# Reading the interface between a minibinder and a HicB family protein

The target is a HicB family protein from Hyphomicrobiales, and the sequence shown may be a single domain of it.

Target sequence: MAKHYVLALLHKEDGAYGISFPDYPGVISGGTTFNDAVNRGANTLVFHLQSLAEDGLEIQLPRDAPEDAIAEMTEEEFANAMPALIEIDFPGKSVRVNVSIEEGLLGQIDNAARMTGESRSAFLARAARERLRA

Starting binder, 67 residues: MFDYEEMERLEEEVLREYGKTEKTRRAIERLFQTAYREAEEAPELSEFLYRFFLRNLKRFERWAARQ

Computed backbone of the complex, before any changes:
Amino acid sequence: MAKHYVLALLHKEDGAYGISFPDYPGVISGGTTFNDAVNRGANTLVFHLQSLAEDGLEIQLPRDAPEDAIAEMTEEEFANAMPALIEIDFPGKSVRVNVSIEEGLLGQIDNAARMTGESRSAFLARAARERLRA
Amino acid sequence: MFDYEEMERLEEEVLREYGKTEKTRRAIERLFQTAYREAEEAPELSEFLYRFFLRNLKRFERWAARQ
Repeated sequence: MAKHYVLALLHKEDGAYGISFPDYPGVISGGTTFNDAVNRGANTLVFHLQSLAEDGLEIQLPRDAPEDAIAEMTEEEFANAMPALIEIDFPGKSVRVNVSIEEGLLGQIDNAARMTGESRSAFLARAARERLRA
Repeated sequence: MFDYEEMERLEEEVLREYGKTEKTRRAIERLFQTAYREAEEAPELSEFLYRFFLRNLKRFERWAARQ
């Protein structure tokens, strides 16, 4: 896992704070306080990055020129935004491992993965994460 | 008010318009999955989060159009 600073934008409106990430368009969170929005926002971004990795998608690092992300925003998008740099622990790279699984169970795993549109690896990683959370 | 059916309809529209490659299609699906998680984890903020997501979806769509 690697730490990177990510540009975030905070907006206060309607008694709540919204947080967005210019380098990860569409990923958002919020909270009733500034700290809540930042903490929840960081967790949401990590969740999103983990879901991309589990689905075999490439994890993009934030641009090392946050002014470029700001320059791409419209005036309306940047209006009243409070920029912040938030430290994020990016998920590690996927590693190839060899496992032995009983063939009947493997068949069930592959069928379930197909039904949810995910790879065998994504299914196993999600299952392991759920088990570790228990 | 959060409307899960409207979110699913919106996801279908974004997929139809921008889901030209498997990579982009998966990115769209993961984004919406993240949005559903936000609504479930903070139901008291669901209306605010829905409106905020919609505003930020436009930025995602500009990104998707460039893919």

The site spans target strands carrying His11, Gly18 to Ser20 and Ile28 to Gly31, a loop containing Pro25 and Gly26, and a helical face running from Arg40 to Asp55. The binder's second helix lies mainly against that face, and its third helix covers the strands and loop.

Every structure and every change in binding described here comes from a structure prediction model and its assessment of the interface, not from measurement. Each mutant of the binder is made from, and compared with, the baseline, meaning the best design so far.

## The central strands and the neighboring helix

What happens with E38V and F52N? Binder Glu38 hydrogen-bonds to target Ser29 and Thr44 and forms a salt bridge with Arg40, while binder Phe52 rests against target His11, Gly18, Ile19, Ser20 and Ile28.

Predicted binding is far weaker, and the baseline stays. The mutant cannot be placed reliably on the target, so its contacts are unknown. Losing a polar network and a broad aromatic contact together probably removes too much support.

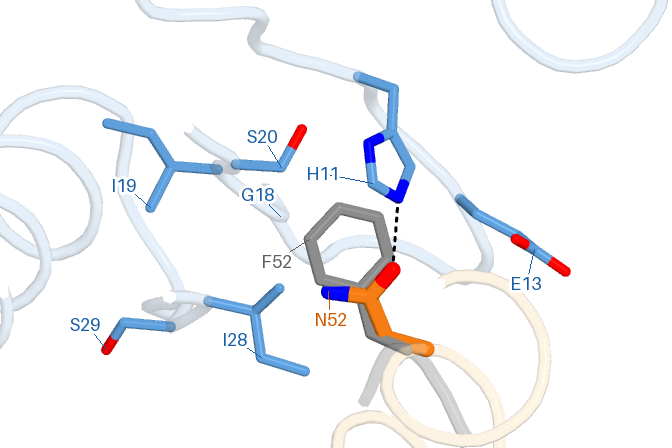
F52N is shown with the old side chain in gray, the new one in orange, and target residues including His11, Ser20 and Ile28 in blue. These views use one predicted model apiece and draw its polar contacts as dashes; a bond that most other predictions lack is treated as absent in the text.

How do the larger side chains of T34Y and F53W fare? Binder Thr34 touches target Phe47 and hydrogen-bonds to His48, and binder Phe53 lies against target Ile28.

The mutant is predicted to bind worse and is dropped. Tyr34 keeps the old contacts and adds target Val27, and Trp53 still meets Ile28. However, binder Arg30 loses packing against target Ser51 and Asp55, so the added bulk may disturb the fit nearby.

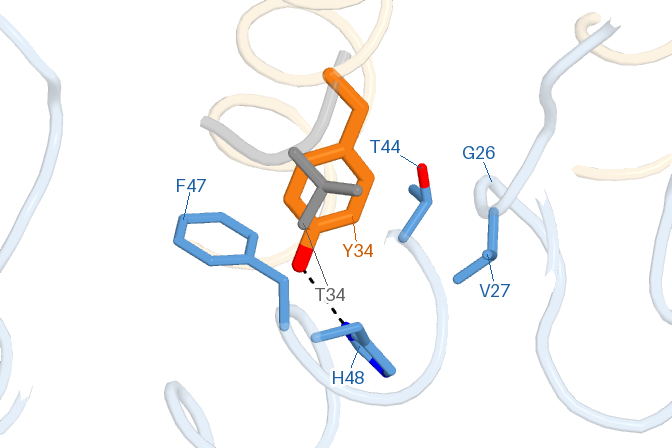
T34Y is shown beside target Val27, Phe47 and His48.

What follows from E38S with A42D? Binder Glu38 links target Ser29, Thr44 and Arg40, whereas Ala42, in the binder's loop, only grazes Arg40.

Predicted affinity falls sharply, and neither mutation is kept. Again no reliable binding arrangement emerges. Serine is probably too short to replace the glutamate, and an acid at position 42 does not rescue the design. Both mutants lacking Glu38 point to its importance, though neither changes it alone.

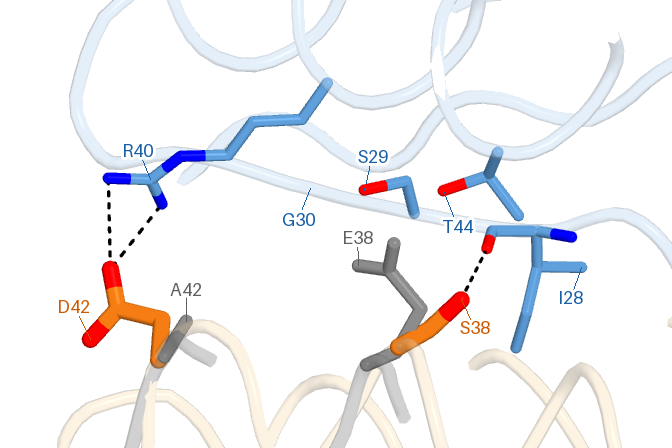
E38S and A42D are shown with target Ser29, Arg40 and Thr44.

What do the positive charges of Q33K and L49R do? Binder Gln33 makes marginal contact with target Ser51, and binder Leu49 sits on target Ile28 and Ser29.

This mutant is far inferior by the score and is set aside. Lys33 reaches target Phe47. Arg49 hydrogen-bonds to the backbone of target Gly30, but gives up the leucine's packing and lies near target Arg40. Charge repulsion and lost hydrophobic contact are plausible causes.

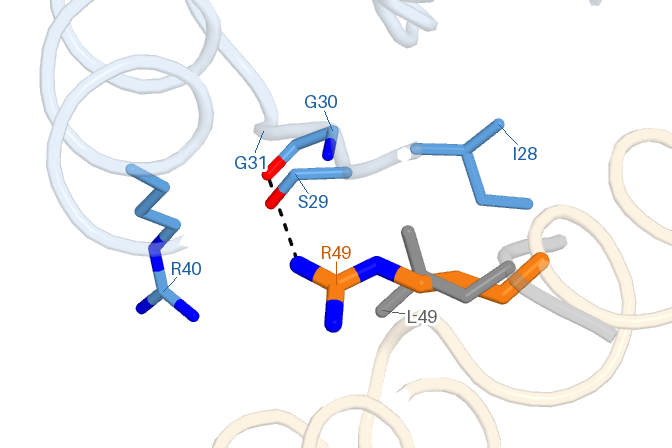
L49R is shown near target Ile28, Ser29, Gly30 and Arg40.

## The Pro25 loop and the strand margins

How does the binder respond to F53V and F60V? Its Phe53 and Phe60 cover target Ile28 and Pro25, respectively.

Predicted binding is much weaker, so both phenylalanines stay. Val60 still meets Pro25, but Val53 hardly reaches Ile28. The binder shifts, and its Arg30 loses packing against target Ser51, Leu52 and Asp55. Valine is short and less favorable in a helix, which may leave the third helix poorly seated.

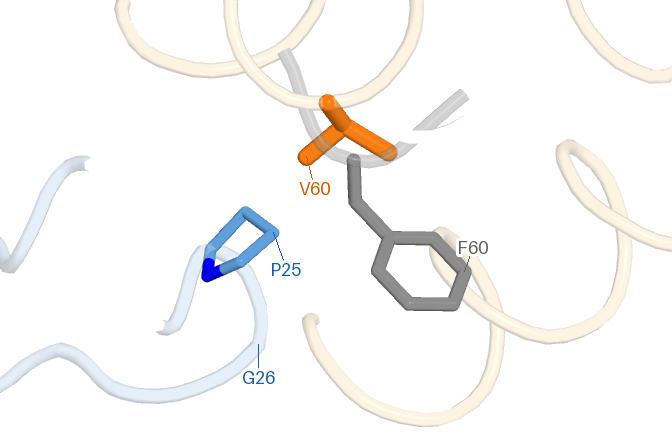
F60V is shown against target Pro25 and Gly26.

What is the effect of F48W and N56H? Binder Phe48 lies across target Glu13, Ala16, Tyr17 and Gly18, and binder Asn56 touches target Ile28.

The pair is expected to reduce affinity greatly and is discarded. Both residues retain their packing and add hydrogen bonds to the target backbone, Trp48 at Glu13 and His56 at Pro25. These local contacts do not explain the result, although the loss of binder Arg30's salt bridge to target Asp55 may contribute.

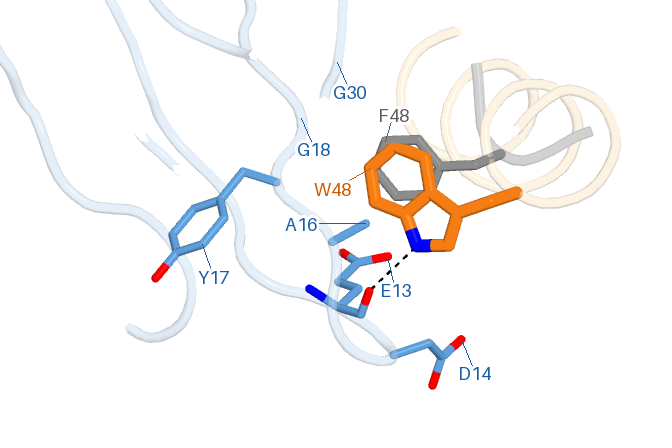
F48W is shown with target Glu13, Ala16, Tyr17 and Gly18.

Where do L45H and W63Y lead? Leu45, in the binder's loop, contacts target Gly31, while Trp63, late in its third helix, leans on target Pro25.

Predicted affinity falls steeply, leaving the baseline in place. Tyr63 keeps the proline contact, but His45 meets target Ala16 and Thr32 instead of Gly31. The binder moves and its Arg30 loses packing on the target helix, suggesting that these outer positions help set its orientation.

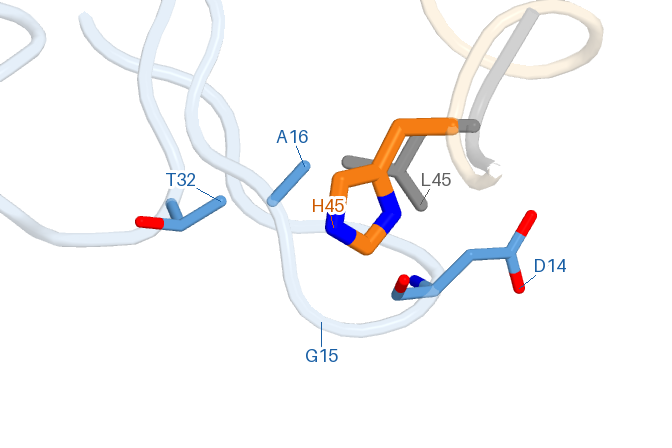
L45H is shown near target Ala16 and Thr32, with the old binder laid onto the new pose.

What comes of A42F with L49E? Binder Ala42 is just within reach of target Arg40, and binder Leu49 covers target Ile28 and Ser29.

The mutant is predicted to bind far worse and is not retained. Phe42 lies against Arg40, but Glu49 only brushes target Ser29 and Gly30, and binder Glu38 loses packing with target Thr44. Since either charge at position 49 accompanies a large decline, the lost hydrophobic contact is a likely common cause.

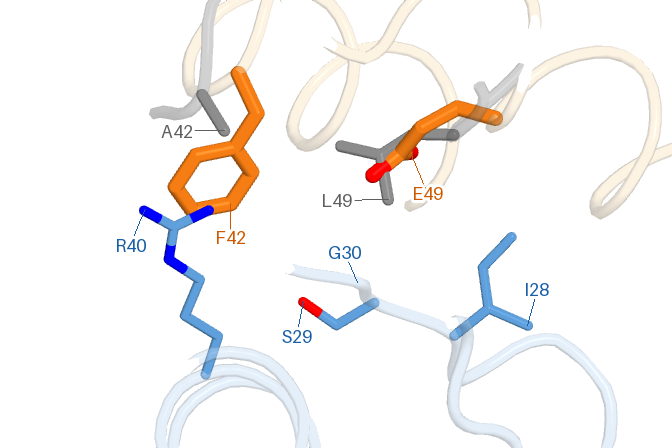
L49E and A42F are shown with target Ile28, Ser29, Gly30 and Arg40.

## The His11 patch and the helix from Arg40 to Asp55

How do L31V and F52Y compare with the baseline? Binder Leu31 touches target Gly26, Val27 and His48, and binder Phe52 occupies the patch around target His11, Ser20 and Ile28.

Predicted binding is stronger, and both mutations enter the baseline. Tyr52 preserves the ring's packing and adds hydrogen bonds to His11 and Ser20, while Val31 keeps Gly26 and His48. Binder Arg55 also gains a hydrogen bond to His11. A hydroxyl plausibly suits this partly polar patch, but its contribution cannot be separated from the valine's.

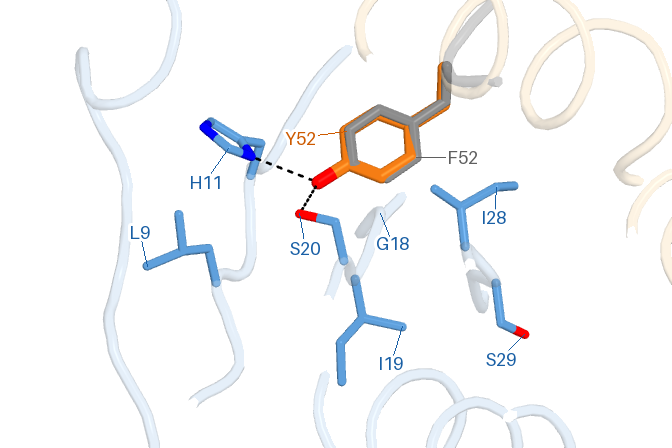
F52Y is shown among target His11, Gly18, Ile19, Ser20 and Ile28.

What happens when R30H and R59A replace two arginines? In this baseline, binder Arg30 touches target Leu52 and forms a salt bridge with Asp55. Binder Arg59 hydrogen-bonds to the backbone of target Pro22, contacts Met73 and Glu77, and lies near target Arg63.

Predicted affinity rises, and this mutant becomes the baseline. His30 fits against target Ser51, Leu52 and Asp55, hydrogen-bonding to the last, while binder Arg26 gains a salt bridge to Asp55. The backbone of Ala59 hydrogen-bonds to target Glu77. Closer packing at position 30, relief of repulsion at 59, or both could account for the gain.

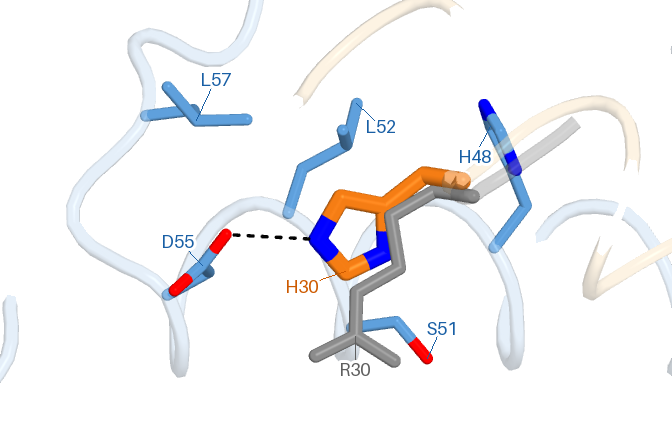
R30H is shown beside target Ser51, Leu52 and Asp55.

What does neutralizing two acids with E8Q and E41Q do? Glu8, in the binder's first helix, has no lasting target contact, and binder Glu41 only skims target Arg40.

Predicted binding is about the same, so the baseline is unchanged. Gln8 likewise has no regular partner, and Gln41 stays at the fringe of Arg40. Neither charge appears to contribute much to the interface.

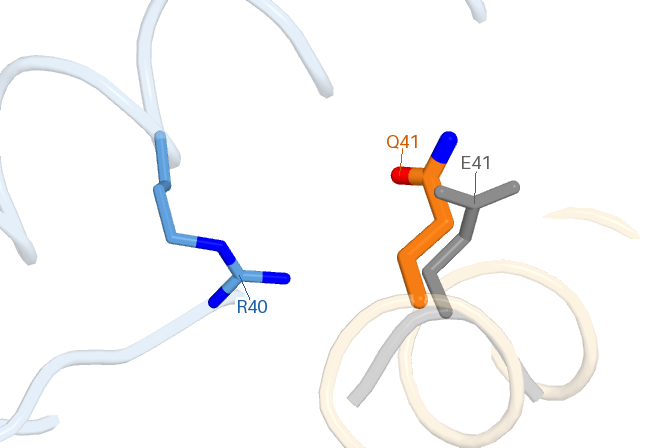
E41Q is shown near target Arg40.

How does the design fare with A27L and Y52H? Binder Ala27 lightly contacts target Leu57, while binder Tyr52 covers the strands and hydrogen-bonds to target His11 and Ser20.

The mutant is roughly level by the score and is not adopted. Leu27 only grazes target Leu52 and Leu57. His52 loses the tyrosine's hydrogen bonds but still touches target Gly18 and Ile28 and bonds to the backbone of Ile19. Another polar ring may therefore serve here, unless Leu27 is masking a loss.

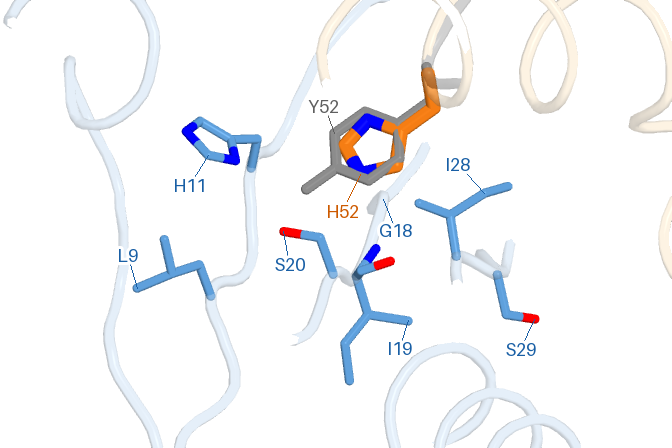
Y52H is shown with target His11, Gly18, Ile19, Ser20 and Ile28.

## The Leu57 rim and the stretch from Pro25 to Gly31

What results from K23H and F53Y? Binder Lys23 scarcely reaches target Leu57, and binder Phe53 rests on target Gly26 and Ile28.

The pair is expected to reduce affinity and is left behind. His23 settles against Leu57, but Tyr53 keeps only Ile28. Binder Val31 and Thr34 lose interactions with target His48, and binder Leu49 loses Ile28. As with tryptophan and valine, replacing Phe53 may upset a close fit, though each case includes a second mutation.

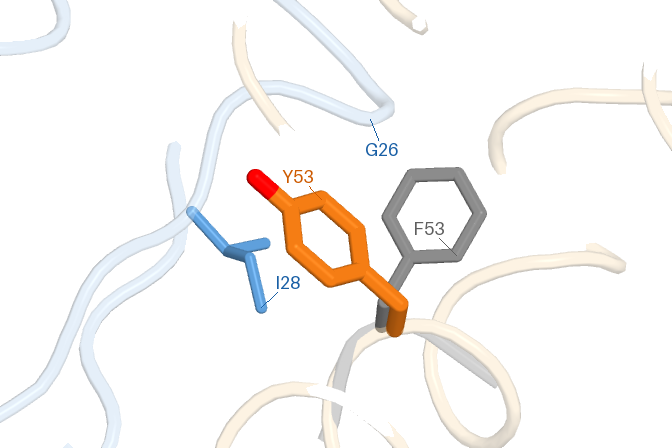
F53Y is shown beside target Gly26 and Ile28.

What changes with H30K and A42V? Binder His30 contacts target Ser51 and Leu52 and hydrogen-bonds to Asp55, while binder Ala42 sits at the edge of target Arg40.

Predicted affinity falls, and the baseline holds. Lys30 keeps the packing, hydrogen-bonds to Ser51 and forms a salt bridge with Asp55, and Val42 meets Arg40. The contacts offer no clear explanation. A flexible lysine may cost more to immobilize, or the binder's loop may prefer alanine.

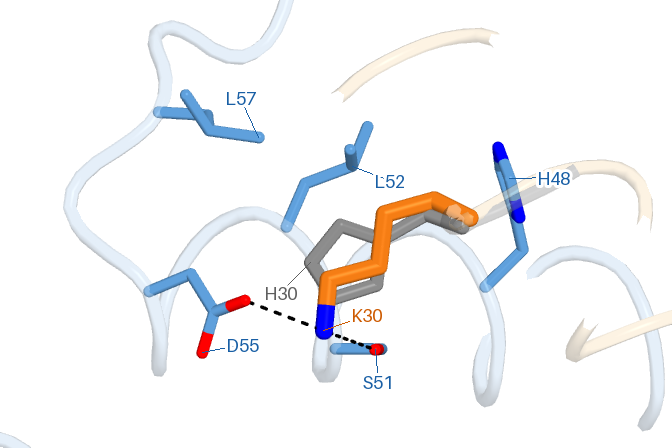
H30K is shown with target Ser51, Leu52 and Asp55.

How do K23Q and L45M affect the interface? Binder Lys23 has only a glancing contact with target Leu57, and binder Leu45 touches target Gly31.

Predicted affinity is essentially unchanged, and neither mutation is carried forward. Gln23 lies against Leu57, and Met45 reaches target Gly30 as well as Gly31. Methionine seems to fill the same hydrophobic role as leucine, with no evident benefit from the added contacts.

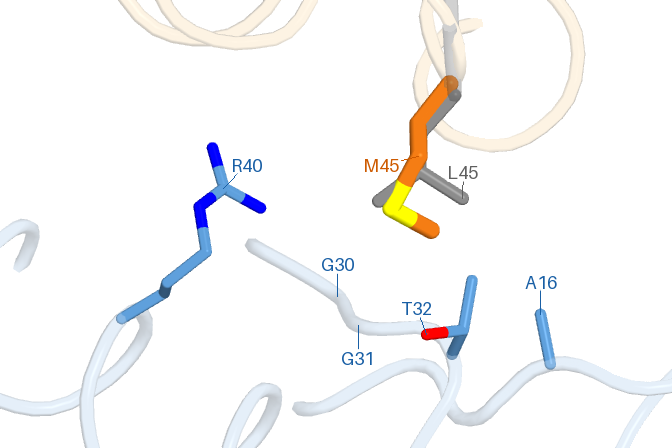
L45M is shown near target Gly30, Gly31 and Thr32.

What is the outcome of R26Q with F60W? Binder Arg26 forms a salt bridge with target Asp55, hydrogen-bonds to its backbone and touches Leu57. Binder Phe60 covers target Pro25 and Gly26.

The mutant is predicted to bind much worse and is rejected. Gln26 keeps Leu57 but loses both links to Asp55. Trp60 retains the loop contacts, while binder Asn56 loses target Ile28. The missing charge pair is a likely cause, although the larger ring may also interfere.

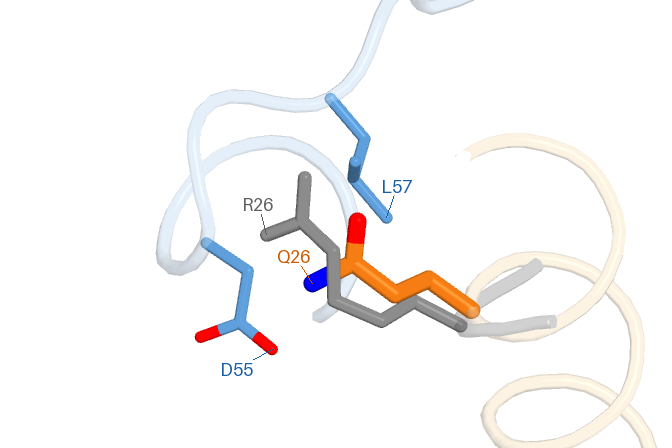
R26Q is shown beside target Asp55 and Leu57.

## The whole interface

The best design overall carries R30H, L31V, F52Y and R59A. It is predicted to bind better than the starting binder, and its interface is modelled with confidence.

Final sequence: MFDYEEMERLEEEVLREYGKTEKTRRAIEHVFQTAYREAEEAPELSEFLYRYFLRNLKAFERWAARQ

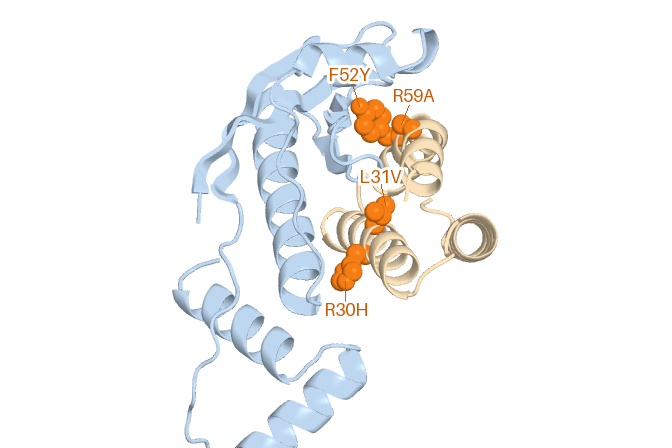
The final complex is shown with the target in pale blue, the binder in pale orange, and side chains that differ from the start as orange spheres.

Because the mutations come in pairs, preferences at single positions remain inferences. On the binder's second helix, the predictions favor Arg26 and a compact polar His30 facing target Asp55, hydrophobic Val31 and small polar Thr34 beside target His48, and Glu38 joining target Ser29, Thr44 and Arg40.

On the third helix, they favor hydrophobic Leu49 and Phe53 over target Ile28, and a hydrogen-bonding ring at position 52, with tyrosine retained and histidine apparently tolerated. They also favor keeping binder Phe48 on the strands, binder Phe60 and Trp63 on target Pro25, and a small neutral residue at binder position 59. In the binder's loop, alanine suits position 42, and leucine or methionine suits 45.

The predictions argue against charge at binder position 49, removal of the charge at 26 or 38, and resizing the rings at 48, 53 or 60. They tend to favor designs that keep both helices seated, since a new hydrogen bond in one place often comes with lost contacts in another.